# Reading a nanobody interface, swap by swap

The target is a gliding motility-associated C-terminal domain-containing protein from Flavobacteriaceae, possibly just one domain of it.

Target sequence: MGCIIQRGISPNNDGENDSFDLSAYDVRRLVIFNRYGTEVYSRNNYVNEWFGQDSSGNELTDATYFYVITTNDGKEITGWIYVNR

The binder is a 124-residue nanobody, numbered sequentially along its chain rather than by an antibody scheme.

Starting design: QVQLQESGGGLVQAGGSLRLSCAASGRTFRLLAAGWFRQAPGKEREFVAAISWSDGSTYDADSVKGRFAISRDNAKNTVYLQMNSLKPEDTAVYYCAAIVIDLLGSPDNIRFYWGQGTQVTVSS

Predicted structure:
Amino acid sequence: MGCIIQRGISPNNDGENDSFDLSAYDVRRLVIFNRYGTEVYSRNNYVNEWFGQDSSGNELTDATYFYVITTNDGKEITGWIYVNR
Amino acid sequence: QVQLQESGGGLVQAGGSLRLSCAASGRTFRLLAAGWFRQAPGKEREFVAAISWSDGSTYDADSVKGRFAISRDNAKNTVYLQMNSLKPEDTAVYYCAAIVIDLLGSPDNIRFYWGQGTQVTVSS
Repeated sequence: MGCIIQRGISPNNDGENDSFDLSAYDVRRLVIFNRYGTEVYSRNNYVNEWFGQDSSGNELTDATYFYVITTNDGKEITGWIYVNR
Repeated sequence: QVQLQESGGGLVQAGGSLRLSCAASGRTFRLLAAGWFRQAPGKEREFVAAISWSDGSTYDADSVKGRFAISRDNAKNTVYLQMNSLKPEDTAVYYCAAIVIDLLGSPDNIRFYWGQGTQVTVSS
């Protein structure tokens, strides 16, 4: 039962750690905030498509970001994740 | 709908300590995360530290690592910042921030709130 959430992604298109993989969860919504408190990304019904881009599709800088995950079974999960290219 | 009230700021000598508190209040909500930011005169607001409500994990900015410690009291919806070994460069307005879910709104109504700030002045 102990699902592990990545602490980092490295979106350099090598097929490893390129996206934020939440396939172990039935994610209803993902929201990403930068270290200044600004929402930089959000997605309803998230399907592992965040590769460190903002909502406009532009690459975010290499940094730590803060996530909020809500699931269809009613859980809320928060944490932080590095983006390192 | 959610208010953040900071306290504990003031004037302190270099090398001293202060403890900041920030209490969240309001209508039906749950905290998801809370943290501290600061802004010195003429500078941009910068991140200091954050704590996750889900597992209590913390993240500190490099500039304060080892000197500041963030903590929480779940029952009081309160986040704290213990500031030790203070330097004049730590002089700033310190802002509490929180990410909440509003239990009365639409599903996934996730909001980011700022406090009004508390002044910390570190004299040499």

The site spans target strands carrying F33, F66, V68 and W80, charged R28, R29 and E76, and polar T64, T70 and T78, plus the loop from N34 to G37. Every structure and effect on binding here comes from computation, not experiment.

Each variant is built from and compared with the reference, the best design so far. Swaps are always in the binder.

## 1. Positions 31 and 100

Q: What do L31I in CDR1 and V100I in CDR3 do?

A: Predicted binding is about unchanged. Neither position keeps a lasting hold on the target, before or after. Binder D108 loses some contact with target R28 and T70, at no evident cost. The starting design remains the reference.

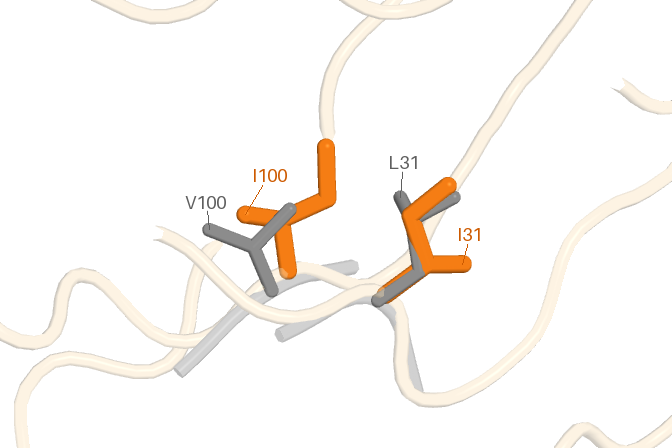
L31I and V100I, with old side chains gray and new ones orange; target residues, blue in close-ups, are too distant to appear. Throughout, dashed lines are the polar contacts of just the one model drawn; only those that persist from model to model count as bonds in the text.

## 2. Positions 59 and 108

Q: What follows from Y59I in CDR2 with D108E in CDR3?

A: The variant is predicted to bind about as before, so neither swap is kept. Binder Y59 hydrogen-bonds to target T64 and lies against T64, F66 and W80; isoleucine retains only W80. The longer glutamate loses the hydrogen bond to target T70 but forms salt bridges with R28 and now R29. Gains and losses may cancel.

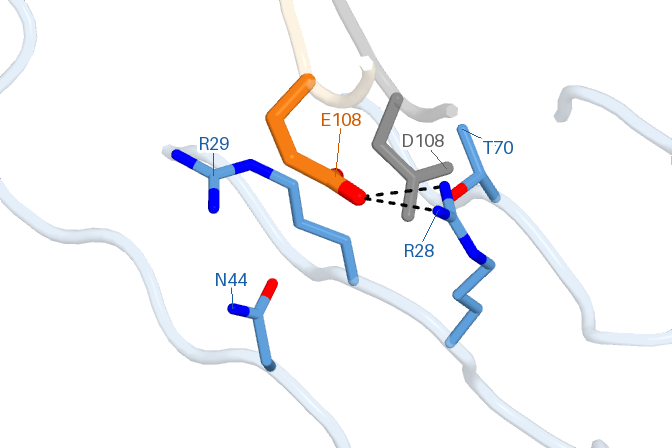
D108E with target R28, R29, N44 and T70.

## 3. Position 52

Q: How does S52H in CDR2 fare?

A: It is predicted to bind more weakly and is dropped. Serine hydrogen-bonds to both the side chain and backbone of target T78. Histidine rests against T78 but loses the backbone bond, and binder I99 and D108 shed contacts too. The ring probably cannot sit as close to the strand as a small hydroxyl.

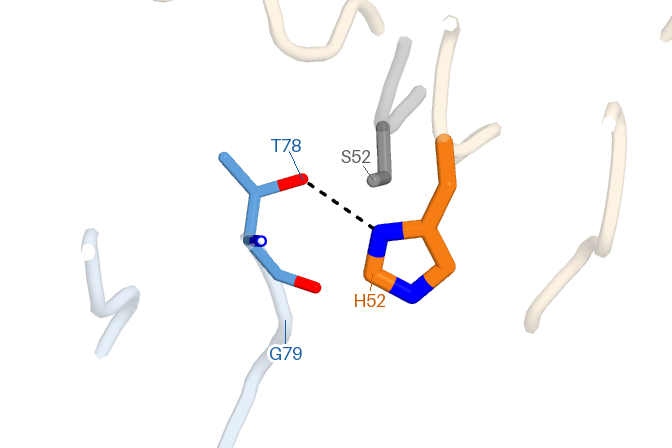
S52H with target T78 and G79.

## 4. Positions 31 and 112

Q: What about L31I with F112M in CDR3?

A: This variant is predicted to bind more tightly and becomes the reference. Binder I31 stays off the target, while methionine meets target F33 and G37 just as phenylalanine did. Binder D108 loses its bond to target T70, and I110 leaves target F33. These contacts do not explain the gain, and neither swap is isolated.

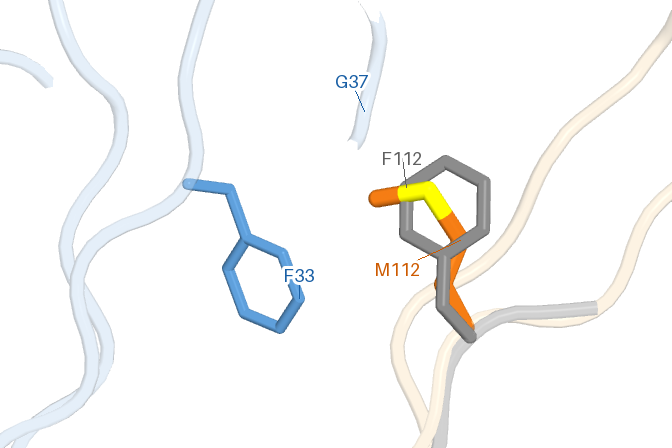
F112M with target F33 and G37.

## 5. Positions 57 and 59

Q: What happens with S57M and Y59N in CDR2?

A: The pair is predicted to bind more weakly and is set aside. Methionine only grazes target W80, which serine lay against. Asparagine keeps W80 but gives up tyrosine's contacts with target T64 and F66. Binder L32 and S52 also lose backbone hydrogen bonds to target T78, suggesting a disturbed fit along that strand.

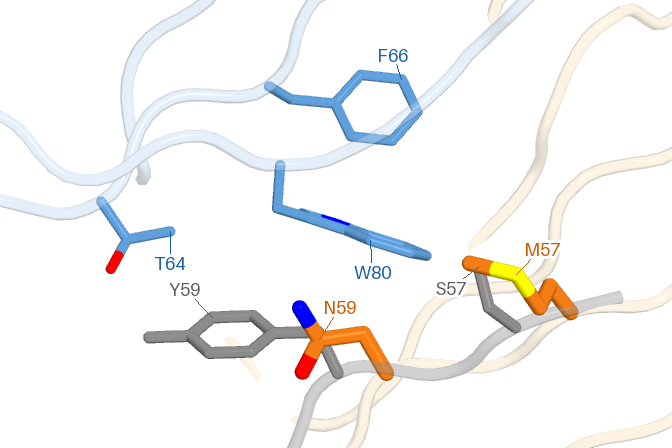
Y59N and S57M with target T64, F66 and W80.

## 6. Positions 52 and 54

Q: How do S52T and S54D in CDR2 compare?

A: They are predicted to bind more weakly, and both serines stay. Threonine touches target T78 and W80 but loses serine's hydrogen bonds to T78. Aspartate loses the bond from position 54 to the T78 backbone, and its charge may sit poorly near target E76. Binder W114 newly reaches target Y36, apparently without compensating.

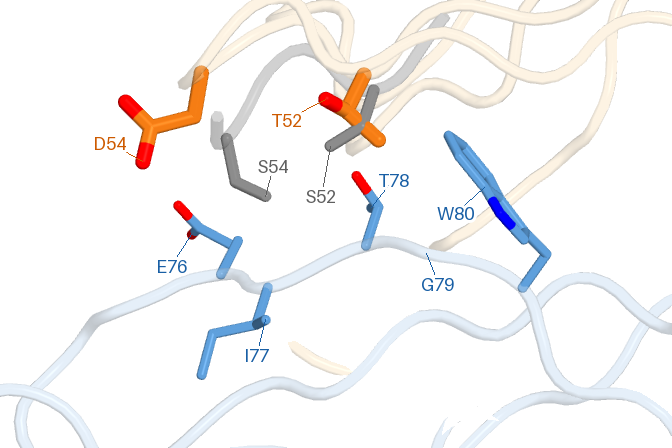
S52T and S54D with target E76, I77, T78, G79 and W80.

## 7. Positions 58 and 99

Q: What comes of T58A in CDR2 with I99V in CDR3?

A: This variant is predicted to bind more weakly and is discarded. Alanine loses threonine's faint touch on target W80. The shorter valine keeps target F33 but trades V68 for F66. Binder F47 leaves target F66, and L32 and S52 lose backbone bonds to target T78. Either trimmed side chain could be responsible.

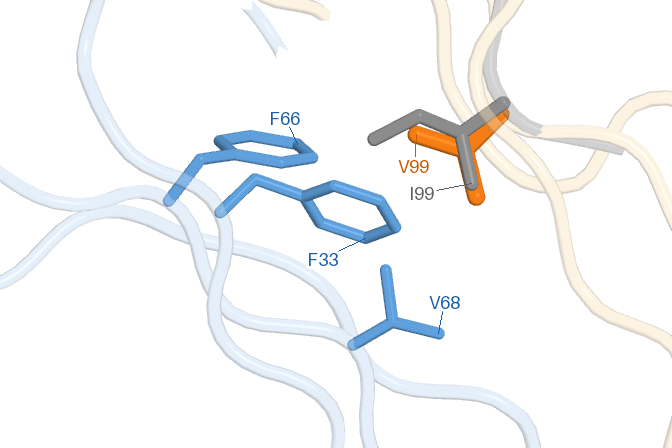
I99V with target F33, F66 and V68.

## 8. Positions 32 and 108

Q: What is the effect of L32N in CDR1 with D108E?

A: The pair is predicted to bind much more weakly, so the reference stands. Leucine lies against target E76 while its backbone hydrogen-bonds to T78; asparagine merely brushes both. Glutamate keeps the salt bridge to target R28 but leaves R29. Since D108E was tolerated in variant 2, L32N is the likelier cause, though that is an inference.

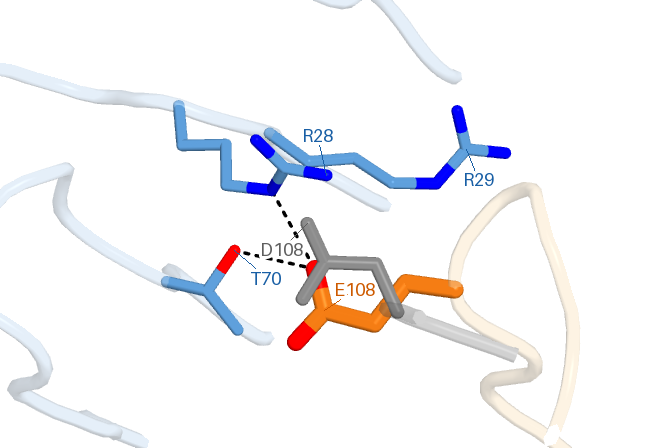
D108E with target R28, R29 and T70.

## 9. Position 112

Q: Where does M112W lead?

A: It is predicted to bind more tightly and gives a new reference. Tryptophan keeps target F33 and G37 and extends to F66, so its broad ring plausibly covers this aromatic patch more fully. Binder I110 regains target F33 and D108 adds a salt bridge to target R29, although S52 and S57 lose some packing.

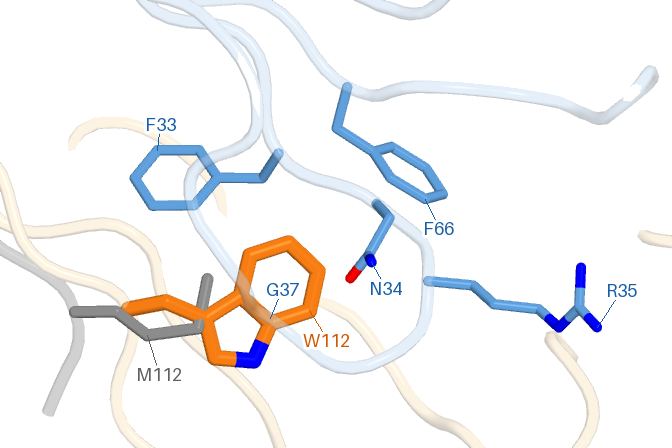
M112W with target F33, N34, R35, G37 and F66.

## 10. Positions 51 and 59

Q: What do I51F and Y59M in CDR2 bring?

A: Together they are predicted to bind more tightly, and both enter the reference. Position 51 makes no lasting target contact with either side chain. Methionine keeps target W80 and gives up T64. Binder S52 now reaches target W80 and S54 reaches I77, while D108 loses its R29 salt bridge. CDR2 may settle more snugly, but the credit cannot be divided.

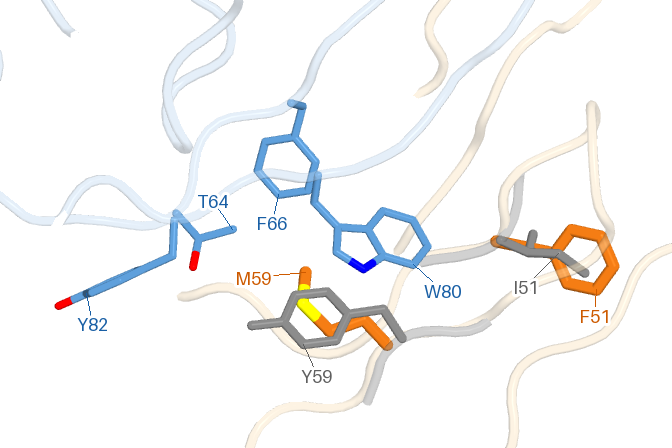
Y59M and I51F with target T64, F66, W80 and Y82.

## 11. Positions 33 and 108

Q: How does A33I in CDR1 fare alongside D108N?

A: Predicted binding holds about level, and neither is adopted. Isoleucine extends alanine's contact with target T78 to F66 and G79, while binder I99 loses target V68. Neutral asparagine gives up the R28 salt bridge and T70 hydrogen bond, only skimming target R29. The swaps could offset each other, or each could matter little.

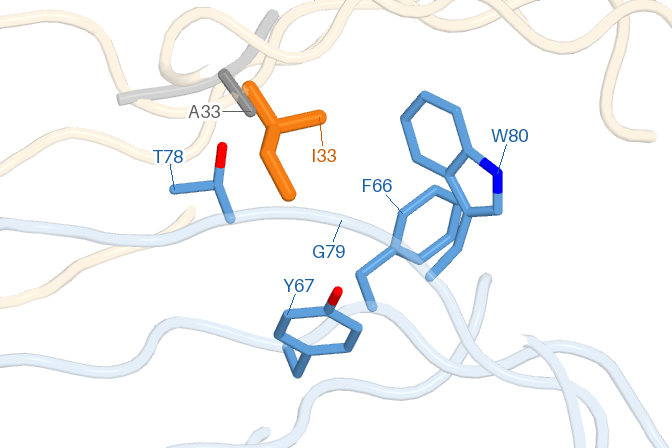
A33I with target F66, Y67, T78, G79 and W80.

## 12. Positions 108 and 112

Q: What results from D108E with W112M?

A: The variant is predicted to bind much more weakly and is dropped. Methionine loses tryptophan's reach to target F66, reversing the swap of variant 9. Glutamate here loses target R28 and T70, and binder P107 takes up contacts with R28 and R29. CDR3 appears to shift, which may add to the cost of removing the ring.

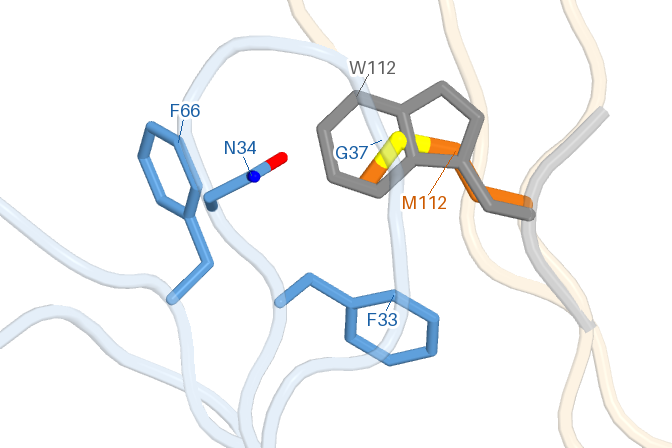
W112M with target F33, N34, G37 and F66.

## 13. Positions 54 and 57

Q: What about S54A and S57N in CDR2?

A: These are predicted to bind more weakly and are not kept. Without serine's hydroxyl, position 54 loses its hydrogen bond to the target T78 backbone, and it also leaves I77. Asparagine loses a marginal contact with target W80, and binder S52 leaves W80 too. The missing hydroxyl is a plausible cause.

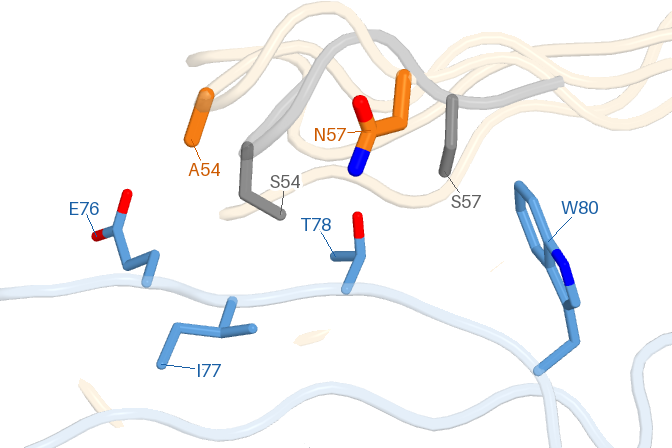
S54A and S57N with target E76, I77, T78 and W80.

## 14. Position 108

Q: What does D108N do alone?

A: Predicted binding hardly moves, and the reference keeps aspartate. Asparagine loses all lasting contact with target R28, R29 and T70, while binder I101 gains target E76. The salt bridge therefore seems dispensable, perhaps because water competes well for exposed charges.

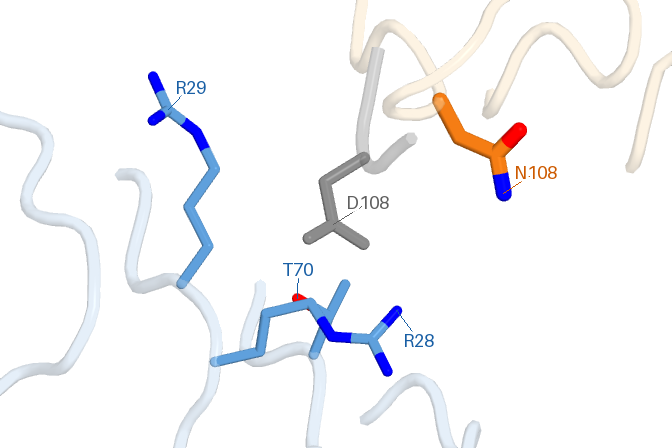
D108N with target R28, R29 and T70.

## 15. Positions 59 and 112

Q: What happens when M59Y accompanies W112M?

A: This combination is predicted to bind more weakly, leaving the reference in place. Tyrosine recovers its hydrogen bond to target T64 and contact with F66, while methionine at 112 loses F66. Variant 9 suggests that removing tryptophan is costly, and tyrosine's extra contacts do not rescue the pair.

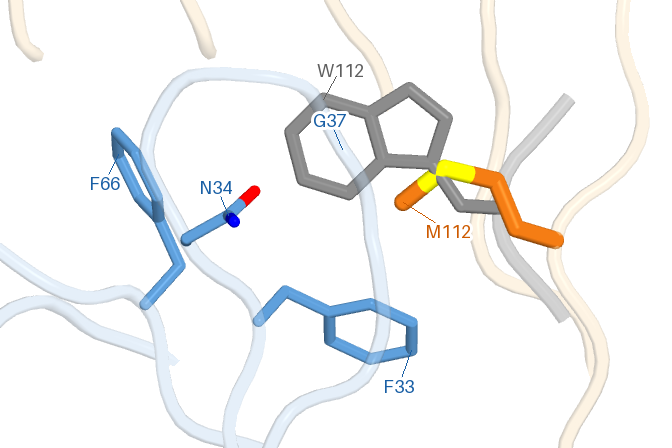
W112M with target F33, N34, G37 and F66.

## 16. Position 33

Q: What does A33I do alone?

A: The variant is predicted to bind about equally well, so alanine stays. Isoleucine again adds target F66 and G79, and binder L32 gains target V68 and T78. However, binder I99 loses V68 and D108 loses its packing with target R29. The added bulk seems to redistribute contact rather than improve the fit.

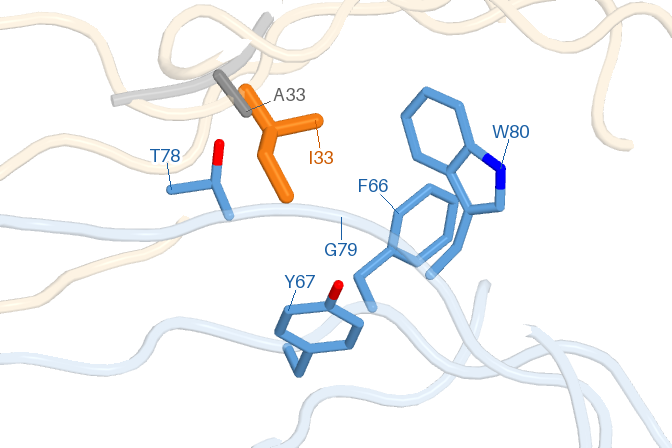
A33I with target F66, Y67, T78, G79 and W80.

## 17. Positions 52 and 59

Q: How do S52G and M59G compare?

A: They are predicted to bind more weakly and are discarded. G52 loses serine's hydrogen bonds to target T78, and G59 scarcely reaches W80. Binder L32 and S54 also lose their T78 bonds, though S54 finds the target E76 backbone. Glycines remove side chains and add flexibility, which probably loosens CDR2.

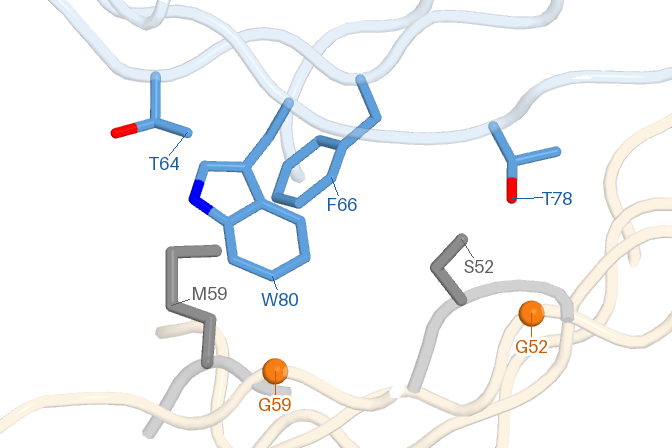
S52G and M59G with target T64, F66, T78 and W80.

## 18. Positions 99 and 107

Q: What follows from I99F and P107E in CDR3?

A: The pair is predicted to bind much more weakly and is left behind. Phenylalanine keeps target F33 and V68 and adds F66, but binder I110 loses F33 and D108 loses packing with target R29. Neither proline nor glutamate at 107 holds the target. The ring may crowd the patch, or the loop may need proline's rigidity.

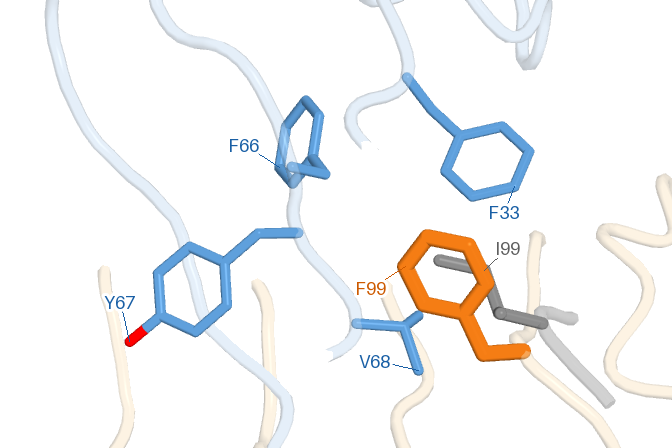
I99F with target F33, F66, Y67 and V68.

## 19. Positions 32 and 57

Q: What comes of L32F with S57K?

A: This variant is predicted to bind much more weakly, and the reference is unchanged. Phenylalanine keeps target E76 and adds V68 and T70, but loses the backbone bond to T78. Lysine loses serine's light touch on target W80. Binder S52 loses its T78 backbone bond and S54 moves from target I77 toward E76, suggesting that the loops slip along the strand.

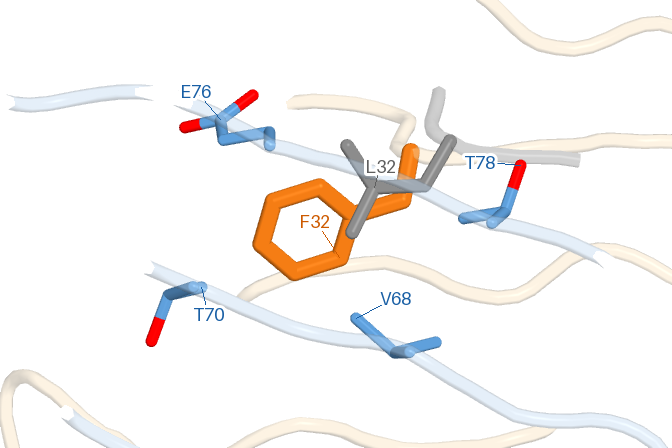
L32F with target V68, T70, E76 and T78.

## What the target wants

The best design is variant 10, carrying L31I, I51F, Y59M and F112W. It is predicted to bind much more tightly than the start, with moderate confidence in the modelled interface.

Final design: QVQLQESGGGLVQAGGSLRLSCAASGRTFRILAAGWFRQAPGKEREFVAAFSWSDGSTMDADSVKGRFAISRDNAKNTVYLQMNSLKPEDTAVYYCAAIVIDLLGSPDNIRWYWGQGTQVTVSS

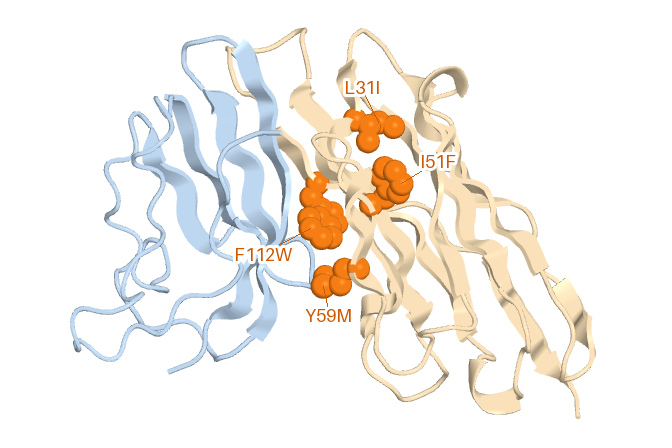
The final complex, with the target pale blue, the binder pale orange and side chains that differ from the start as orange spheres.

The predictions favor hydrophobic coverage of target F33, F66 and V68. Tryptophan at binder position 112 has the clearest support, flanked by I99 and I110. Around target T78, they favor binder L32 with its backbone hydrogen bond, and small hydroxyl-bearing serines at 52 and 54. Against target W80, they favor methionine at 59, taken together with F51. Binder R30 pairs with target E76 and framework F37 and F47 add contact, but these remain untested.

Binder position 33 accepts alanine or isoleucine, and 108 accepts aspartate or asparagine, so its charge appears optional. The predictions argue against bulk at 52 and against giving up W112. They also disfavor replacing L32, S54, S57 or I99, though that evidence comes only from paired swaps. Above all, they warn against adding contacts at the expense of the hydrogen bonds to target T78.